Client: The target is a bacterial RelE/ParE family toxin from a type II toxin-antitoxin system.

Target sequence: MSRAYEVEFELSAMKALRRIRRADQQRILRAAHALGDDPRPDGCKKLTGAEGYRVRVGNYRIVYLVEDAVRIVTVTRIGHRREVYDR

Starting nanobody, numbered sequentially: QVQLQESGGGLVQAGGSLRLSCAASGSSLSFWFEGWYRQAPGKEREFVAAIISGGIYVYADSVKGRFTISRDNAKNTVYLQMNSLKPEDTAVYYCAVDLDDDGGYDYWGQGTQVTVSS

Computed backbone of the complex, before any changes:
Amino acid sequence: MSRAYEVEFELSAMKALRRIRRADQQRILRAAHALGDDPRPDGCKKLTGAEGYRVRVGNYRIVYLVEDAVRIVTVTRIGHRREVYDR
Amino acid sequence: QVQLQESGGGLVQAGGSLRLSCAASGSSLSFWFEGWYRQAPGKEREFVAAIISGGIYVYADSVKGRFTISRDNAKNTVYLQMNSLKPEDTAVYYCAVDLDDDGGYDYWGQGTQVTVSS
């Protein structure tokens, strides 16, 4: 059983979360908490051309970094799958 | 319905430490966001640190590594431990909370002054 990781948000990710509907916030927060128990869950993907990983939560993606040596997960971005089309 | 009382502010020399407290009172206290903001004279209020859903931490870049937010669930109190204080940390510090319900209603404290002398 893996050791727990501390989960942190970058400020930009927290601001994005606050703009999201409460019901979706709850699902996203449950997924973010779960990264503390398993930072590479089923369905995560390593980013191509950038450092870090992403997981999908409904219509949203959580982008995060994992620092195994210090056991920290940092959520760097929360975004809607169709952000390009939401302009 | 929810009242927040900050305490622990004061005057401190640069390099010193302070611990701020935010005690919440009222009925059925369940918060998804508990945080600290600050406002210096002539500046906009800025985010400092928060606890989200009781276990996810957020820090502004300017305080990361120096400030630590924590919670005592038994006392319904959020703390901000401020170490290695700098004159630019001088501000009125406010605590704020958002309830778990879908109301989206924010509660704010009255603020506590922190002054860091060089």
């Amino acid at each position: 059983m893996s050791r727990a990781y501390e989960v942190e948000f970058e400020l930009s990710a927290m601001k994005a979360l606050r703009r999201i509907r409460r019901a979706d916030q709850q699902r996203i927060l449950r997924a973010a908490h779960a990264l503390g128990d398993d930072p590479r869950p089923d369905g995560c993907k390593k980013l191509t051309g950038a450092e870090g990983y992403r997981v999908r939560v409904g219509n949203y993606r959580i982008v995060y970094l994992v620092e195994d040596a210090v056991r920290i997960v940092t959520v760097t971005r929360i975004g809607h799958r169709r952000e390009v089309y939401d302009r | 319905q929810v009242q927040l009382q900050e305490s622990g502010g004061g005057l401190v020399q640069a390099g010193g430490s302070l611990r701020l407290s935010c005690a919440a009172s009222g009925s059925s206290l369940s918060f998804w966001f508990e945080g600290w903001y600050r406002q210096a004279p002539g500046k906009e209020r800025e985010f400092v640190a928060a606890i989200i859903s009781g276990g996810i931490y957020v820090y502004a870049d300017s305080v990361k590594g120096r400030f630590t937010i924590s919670r005592d669930n038994a006392k319904n109190t959020v703390y901000l431990q401020m170490n290695s204080l700098k004159p630019e940390d001088t501000a009125v510090y406010y605590c704020a909370v958002d309830l778990d319900d879908d109301g989206g209603y924010d509660y704010w404290g009255q603020g506590t002054q922190v002054t860091v002398s060089s």

Consultant: All the structures and outcomes here are computed predictions rather than measurements.

Client: In what direction, if any, would V58→R move predicted binding?

Consultant: Sharply downward. V58, in CDR2, rests against the target's F9 and M14, and with arginine no reliable complex emerges. A long, charged side chain probably suits that hydrophobic patch poorly.

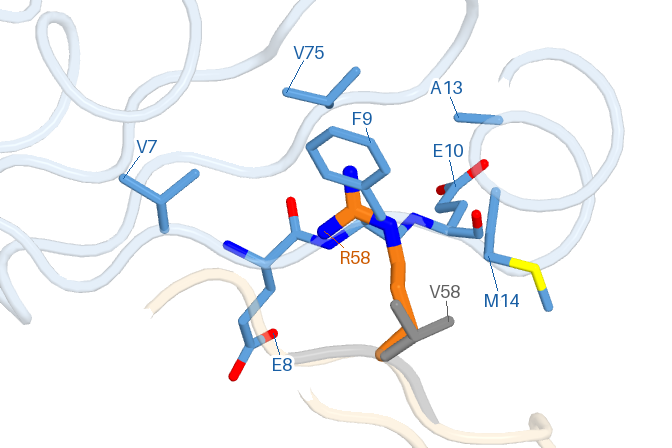
V58→R overlaid on the earlier pose near target F9 and M14, with the old side chain gray, the new one orange and target residues blue. Dashes in these pictures mark polar contacts in a single prediction; the text goes by what most predictions agree on, which may be fewer bonds.

Client: Good or bad for predicted binding: G54→Y?

Consultant: Neither. This CDR2 glycine has no steady contact, whereas tyrosine reaches the target's L29, R30 and H33. The binder's D106 loses its salt bridge to target R18, which may offset the gain. We keep glycine.

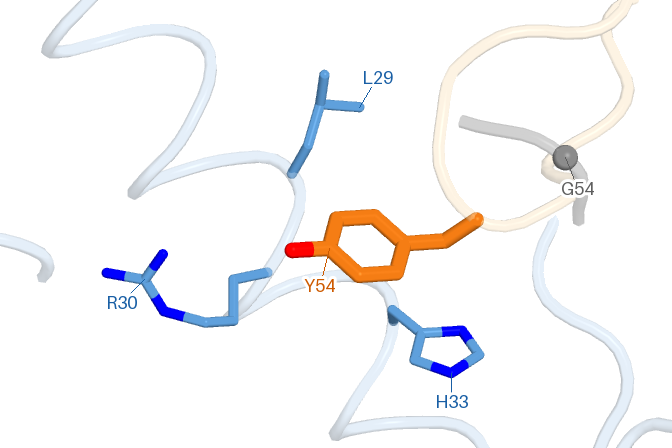
G54→Y with target L29, R30 and H33.

Client: Can a variant with S53→E, G55→D and D100→P out-bind the baseline?

Consultant: No, it is predicted to fall short. In CDR2, S53 grazes the target's L29 and H33, and G55 its V7 and H33. CDR3's D100 holds target R22 by a salt bridge and a backbone hydrogen bond. The variant has no dependable pose, and I can't separate the added CDR2 charges from the proline.

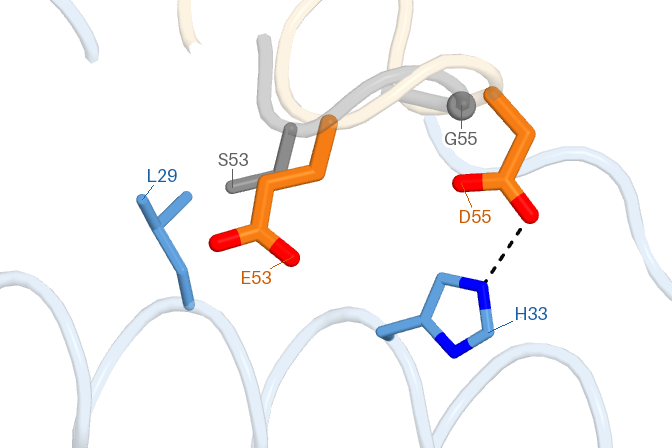
G55→D and S53→E with target L29 and H33.

Client: Which way would D100→T alone move predicted binding?

Consultant: It stays about level. Threonine gives up the salt bridge to target R22 but keeps the backbone hydrogen bond, so the charge here seems dispensable. The baseline stands.

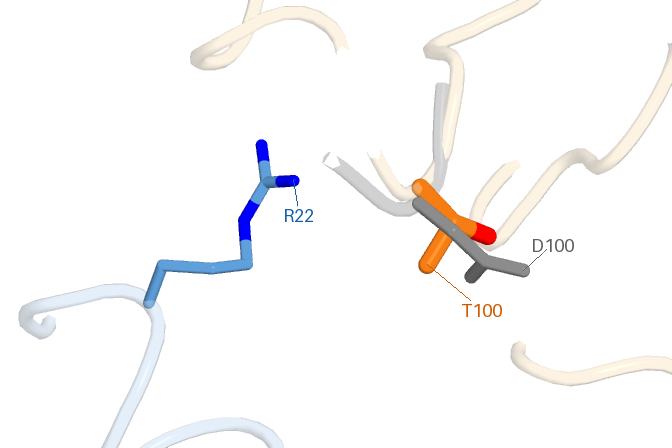
D100→T with target R22.

Client: Are Y57→G, V58→F and D98→E together good or bad for binding?

Consultant: Very bad, by prediction. Y57 in CDR2 pairs its backbone with the target's strand at V7 and F9, V58 meets target F9 and M14, and CDR3's D98 forms a salt bridge with target R18. No convincing complex remains. Glycine might loosen the pairing, or phenylalanine crowd the patch, but no mutation is isolated.

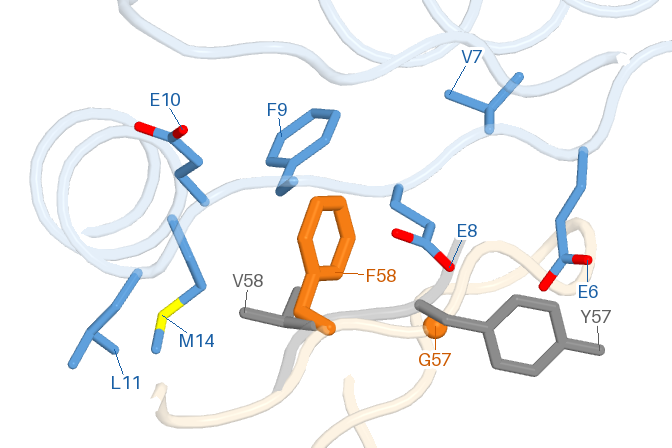
V58→F and Y57→G overlaid on the earlier pose, beside target residues E6 through L11 and M14.

Client: Can the S53→M variant beat the baseline?

Consultant: No, the prediction is a tie. Methionine turns serine's glancing contact with target L29 into real packing, without evident benefit. Serine stays.

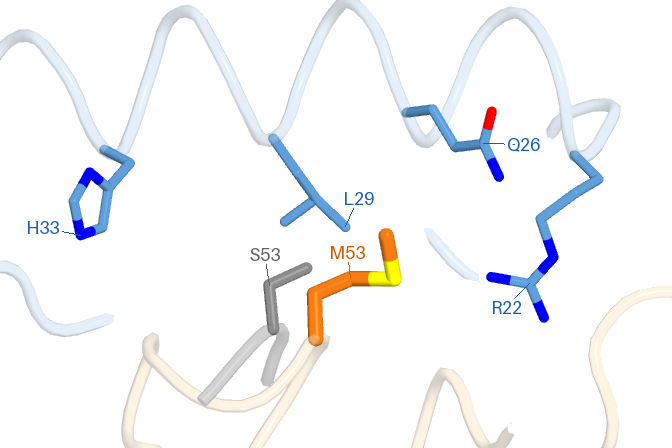
S53→M with target R22, Q26, L29 and H33.

Client: Where would V58→M take predicted binding?

Consultant: Far down. Valine's fit against target F9 and M14 gives way to an uncertain pose. Methionine is also hydrophobic, so greasiness alone isn't enough; the site probably favors valine's compact, branched shape.

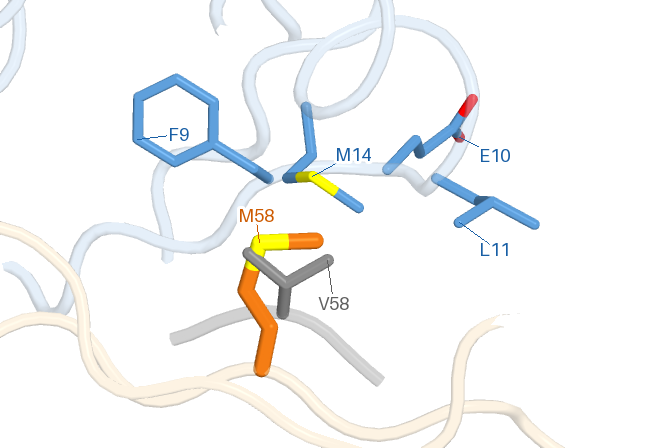
V58→M with target F9, E10, L11 and M14.

Client: Good or bad: G55→D, I56→Q and Y59→D, all in CDR2?

Consultant: Very bad for predicted binding. I56 lies against the target's V7, F9 and H33, while G55 and Y59 only brush the target. The variant cannot be placed reliably. Making this largely nonpolar contact polar is a plausible cause, though the three mutations are confounded.

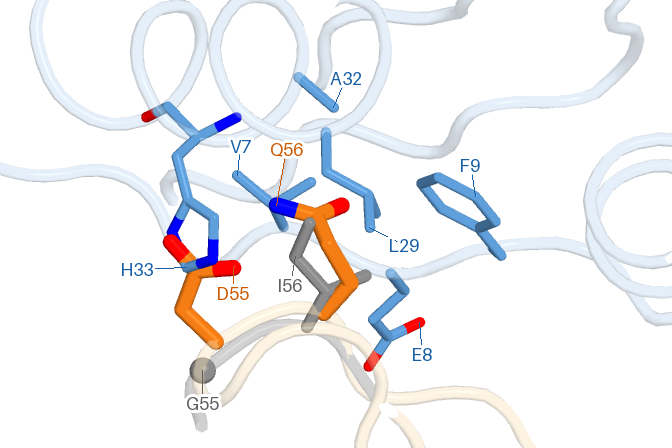
I56→Q and G55→D overlaid on the earlier pose, near target V7, F9 and H33.

Client: Can F33→P, S53→W and G55→A together out-bind the baseline?

Consultant: No, they are predicted to fall far short. The binder's F33, in CDR1, covers target M14 and R18; the other two sit at the fringe. No trustworthy pose results. Proline removes the aromatic ring and constrains the backbone, but the added CDR2 bulk could also be responsible.

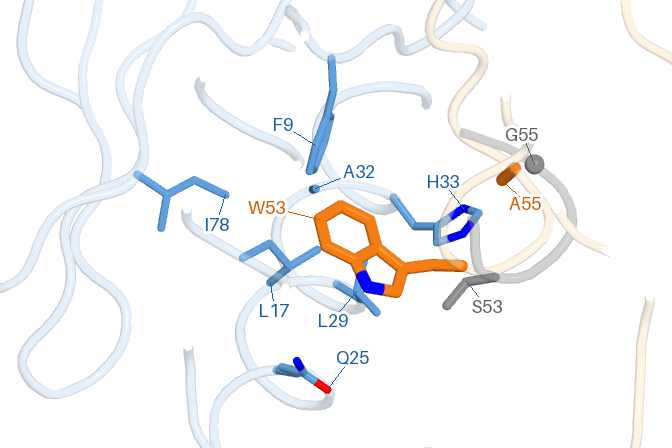
S53→W and G55→A overlaid on the earlier pose, near target L29, A32 and H33.

Client: In what direction would I52→E move predicted binding?

Consultant: Steeply downward. I52, in CDR2, nestles among the target's F9, M14, L17 and L29, and glutamate leaves no credible complex. Burying a carboxylate among those nonpolar side chains is likely costly.

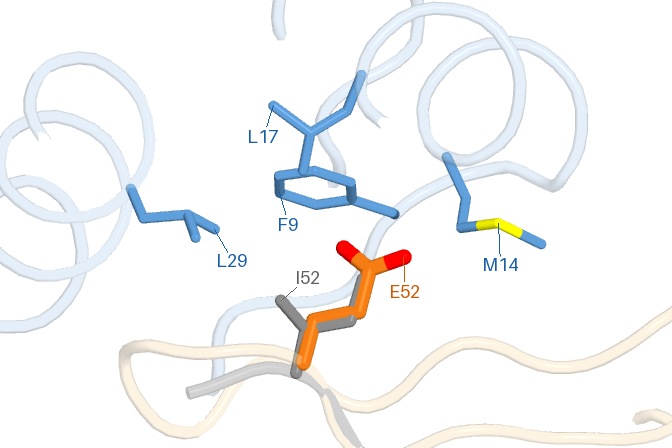
I52→E overlaid on the earlier pose, among target F9, M14, L17 and L29.

Client: Is D98→E by itself good or bad for predicted binding?

Consultant: Good. Both acids form a salt bridge with target R18, so the contacts don't explain the gain, though glutamate's extra methylene may allow better geometry. E98 joins the baseline.

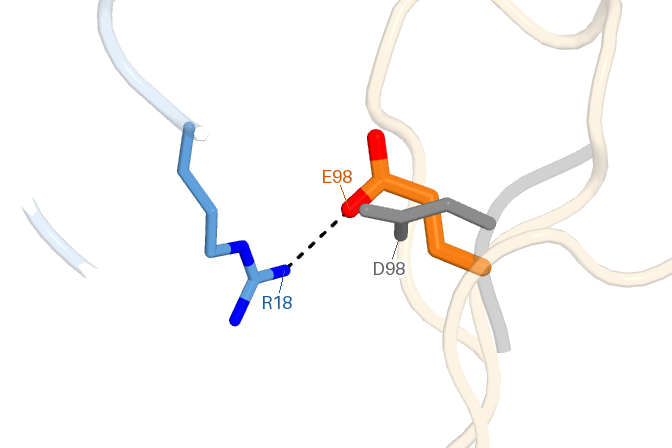
D98→E with target R18.

Client: Can S53→G improve on that baseline?

Consultant: No, they tie in the prediction. Serine now leans on target H33, whereas glycine just skims target L29, and the binder's I52 picks up target F9. Serine's side chain appears to contribute little, and we leave it.

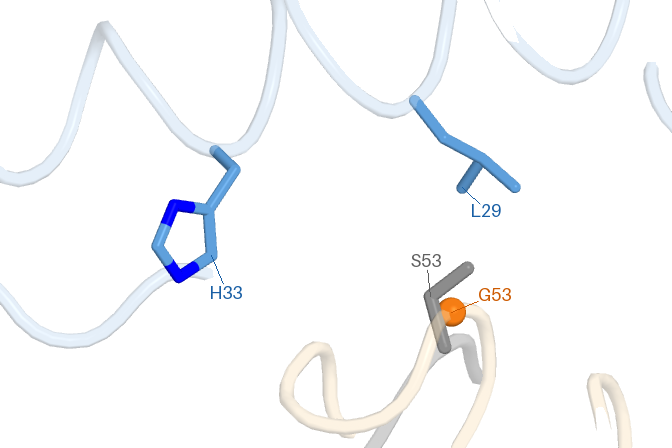
S53→G with target L29 and H33.

Client: Which way would the binder mutations L29→G, Y57→T and V58→A move predicted binding?

Consultant: Strongly downward. The binder's own L29, in CDR1, has no steady target contact, but Y57 pairs with the target's strand and V58 covers its F9 and M14. The pose becomes unreliable. Alanine may be too small, which would fit the other losses at 58, but this trial can't establish that.

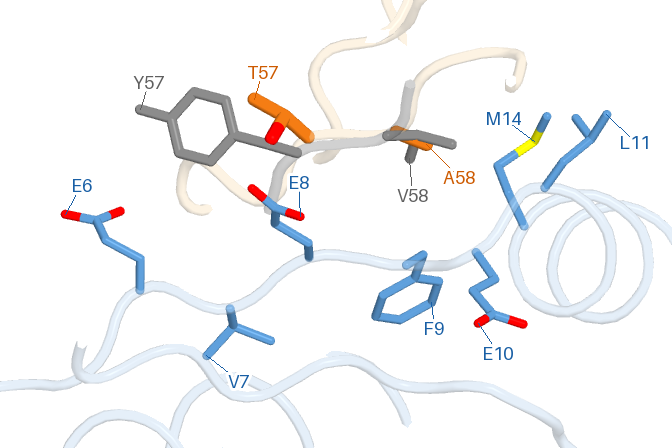
Y57→T and V58→A beside target residues E6 through L11 and M14.

Client: Good or bad for predicted binding: F33→Q?

Consultant: Very bad. Without the ring against target M14 and R18, no dependable complex forms. A polar amide is probably a poor cover for methionine and the aliphatic stem of arginine.

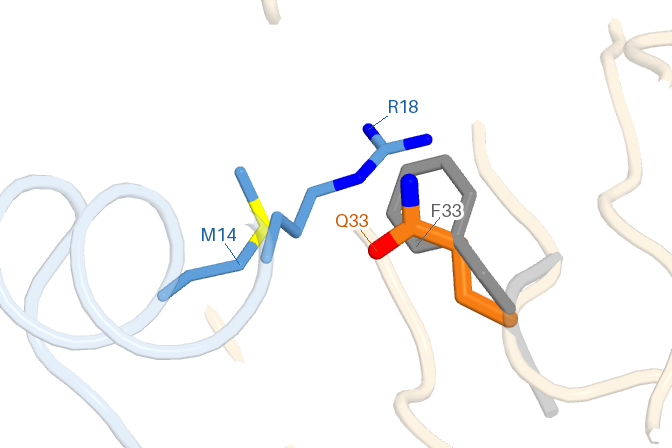
F33→Q overlaid on the earlier pose, with target M14 and R18.

Client: Can the W32→F variant out-bind the baseline?

Consultant: Yes, it is predicted to. This CDR1 tryptophan lies against target R18, while phenylalanine settles among the target's L17, R22, Q25 and L29. The binder's I52 also gains target F9 and L17, though its Y37 loses a hydrogen bond to target R18 and its S53 leaves target H33. The smaller ring seems to fit the helical surface better. F32 carries forward.

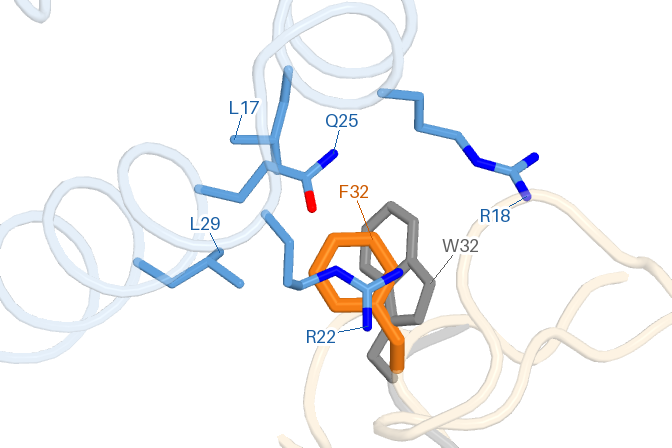
W32→F with target L17, R18, R22, Q25 and L29.

Client: Where would F33→L, I52→L and D100→Y take predicted binding?

Consultant: Nowhere much. On the target, leucine at 33 only brushes M14 and R18, leucine at 52 keeps F9, M14 and L29 but not L17, and tyrosine trades the hydrogen bond to R22 for packing against R22 and Q26. CDR2 gains contacts elsewhere, while the binder's D106 loses its salt bridge. These shifts may cancel, and the baseline stands.

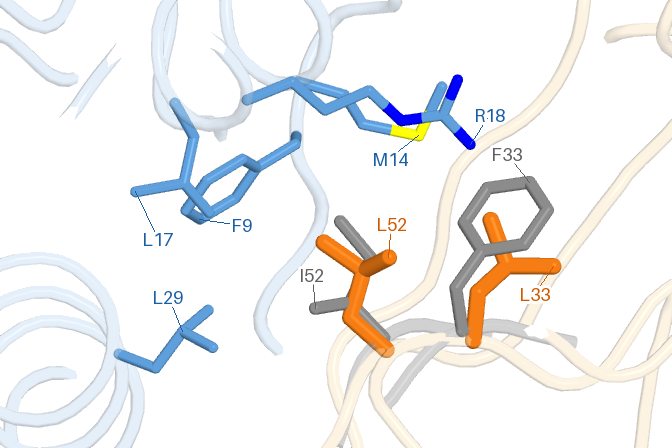
I52→L and F33→L with target F9, M14, L17, R18 and L29.

Client: With E98 and F32 in place, is G54→Y good or bad?

Consultant: Neither, in the prediction. Tyrosine again reaches target L29, R30 and H33, but the binder's F32 and I52 lose target L17, and I52 also loses target M14. It looks like an exchange of contacts, so it isn't adopted here.

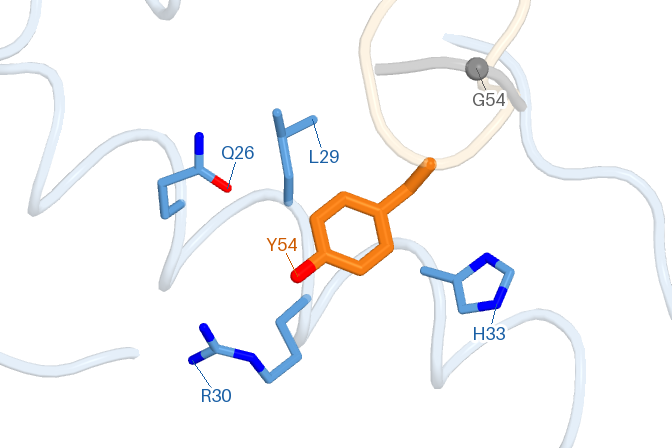
G54→Y with target Q26, L29, R30 and H33, the old binder overlaid on the new pose.

Client: Can G103→P beat the baseline?

Consultant: Yes, it comes out ahead in predicted binding. This CDR3 glycine hardly reaches target R22, whereas proline's ring presses against it. Proline may also steady the loop. P103 is kept.

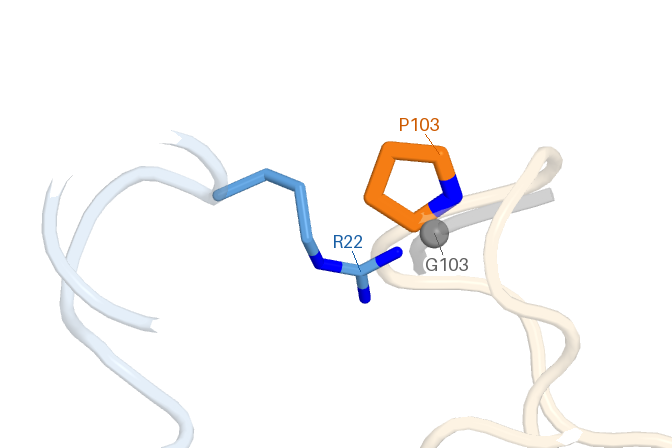
G103→P with target R22.

Client: In what direction would G54→Y, Y57→T and D102→E move predicted binding?

Consultant: Upward, and all three are kept. Y54 meets target L29, R30 and H33. T57 retains the backbone bond to target F9, giving up the one to V7 and tyrosine's contact with target E6. CDR3 position 102 has no steady contact either way, and the binder's I52 loses target M14 and L17. The contacts don't single out a cause, and G54→Y alone only tied on earlier baselines.

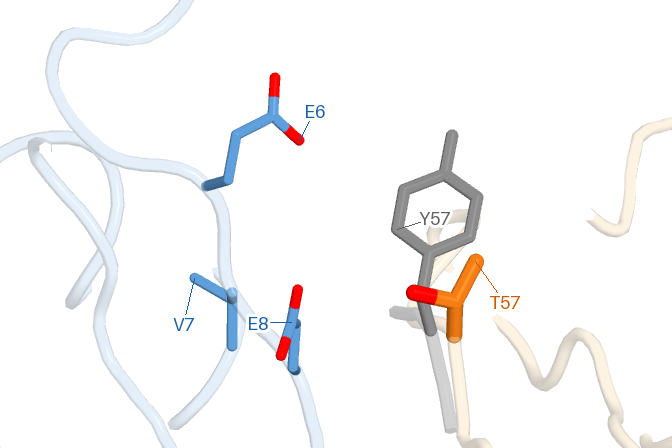
Y57→T with target E6, V7 and E8.

Client: Which design is best overall?

Consultant: This latest one, carrying W32→F, G54→Y, Y57→T, D98→E, D102→E and G103→P. It is predicted to bind far better than the start, with a confidently modelled interface.

Final sequence: QVQLQESGGGLVQAGGSLRLSCAASGSSLSFFFEGWYRQAPGKEREFVAAIISYGITVYADSVKGRFTISRDNAKNTVYLQMNSLKPEDTAVYYCAVELDDEPGYDYWGQGTQVTVSS

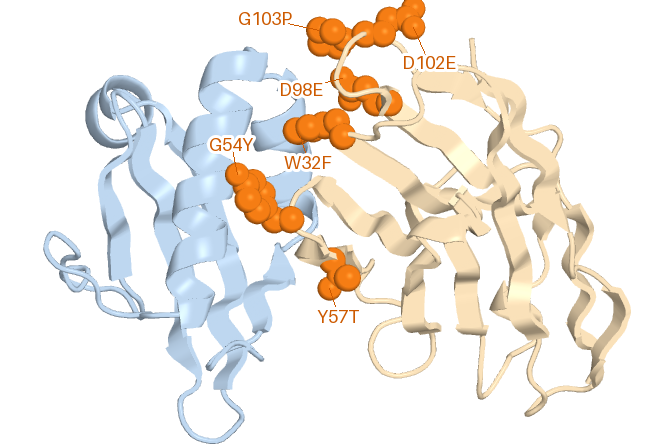
The whole final complex, with the target pale blue, the binder pale orange and side chains that differ from the start as orange spheres.

Client: So what does this target want from a binder?

Consultant: The predictions favor hydrophobic cover for the target's F9, L11, M14, L17 and L29, supplied by the binder's F32, F33, framework F47, I52, I56 and V58. Valine looks particularly important at 58, and phenylalanine does better than tryptophan at 32. Leucines at 33 and 52 are tolerated in one combination. Binder position 57 pairs with the target's strand through its backbone, and can be tyrosine or, in the final combination, threonine.

For the target's arginines, the predictions favor glutamate at binder position 98, which bridges R18 and R22 in the final model. The binder's D106 also engages R18, while its P103 and the backbone at 99 and 100 hold R22. Binder position 100 needs no charge, and single mutations at 53 and 54 make little difference.

They disfavor charge at binder positions 52 and 58, a longer side chain at 58, and polar glutamine at 33. Adding several acidic residues to CDR2 also looks risky, though that evidence comes from combined mutations.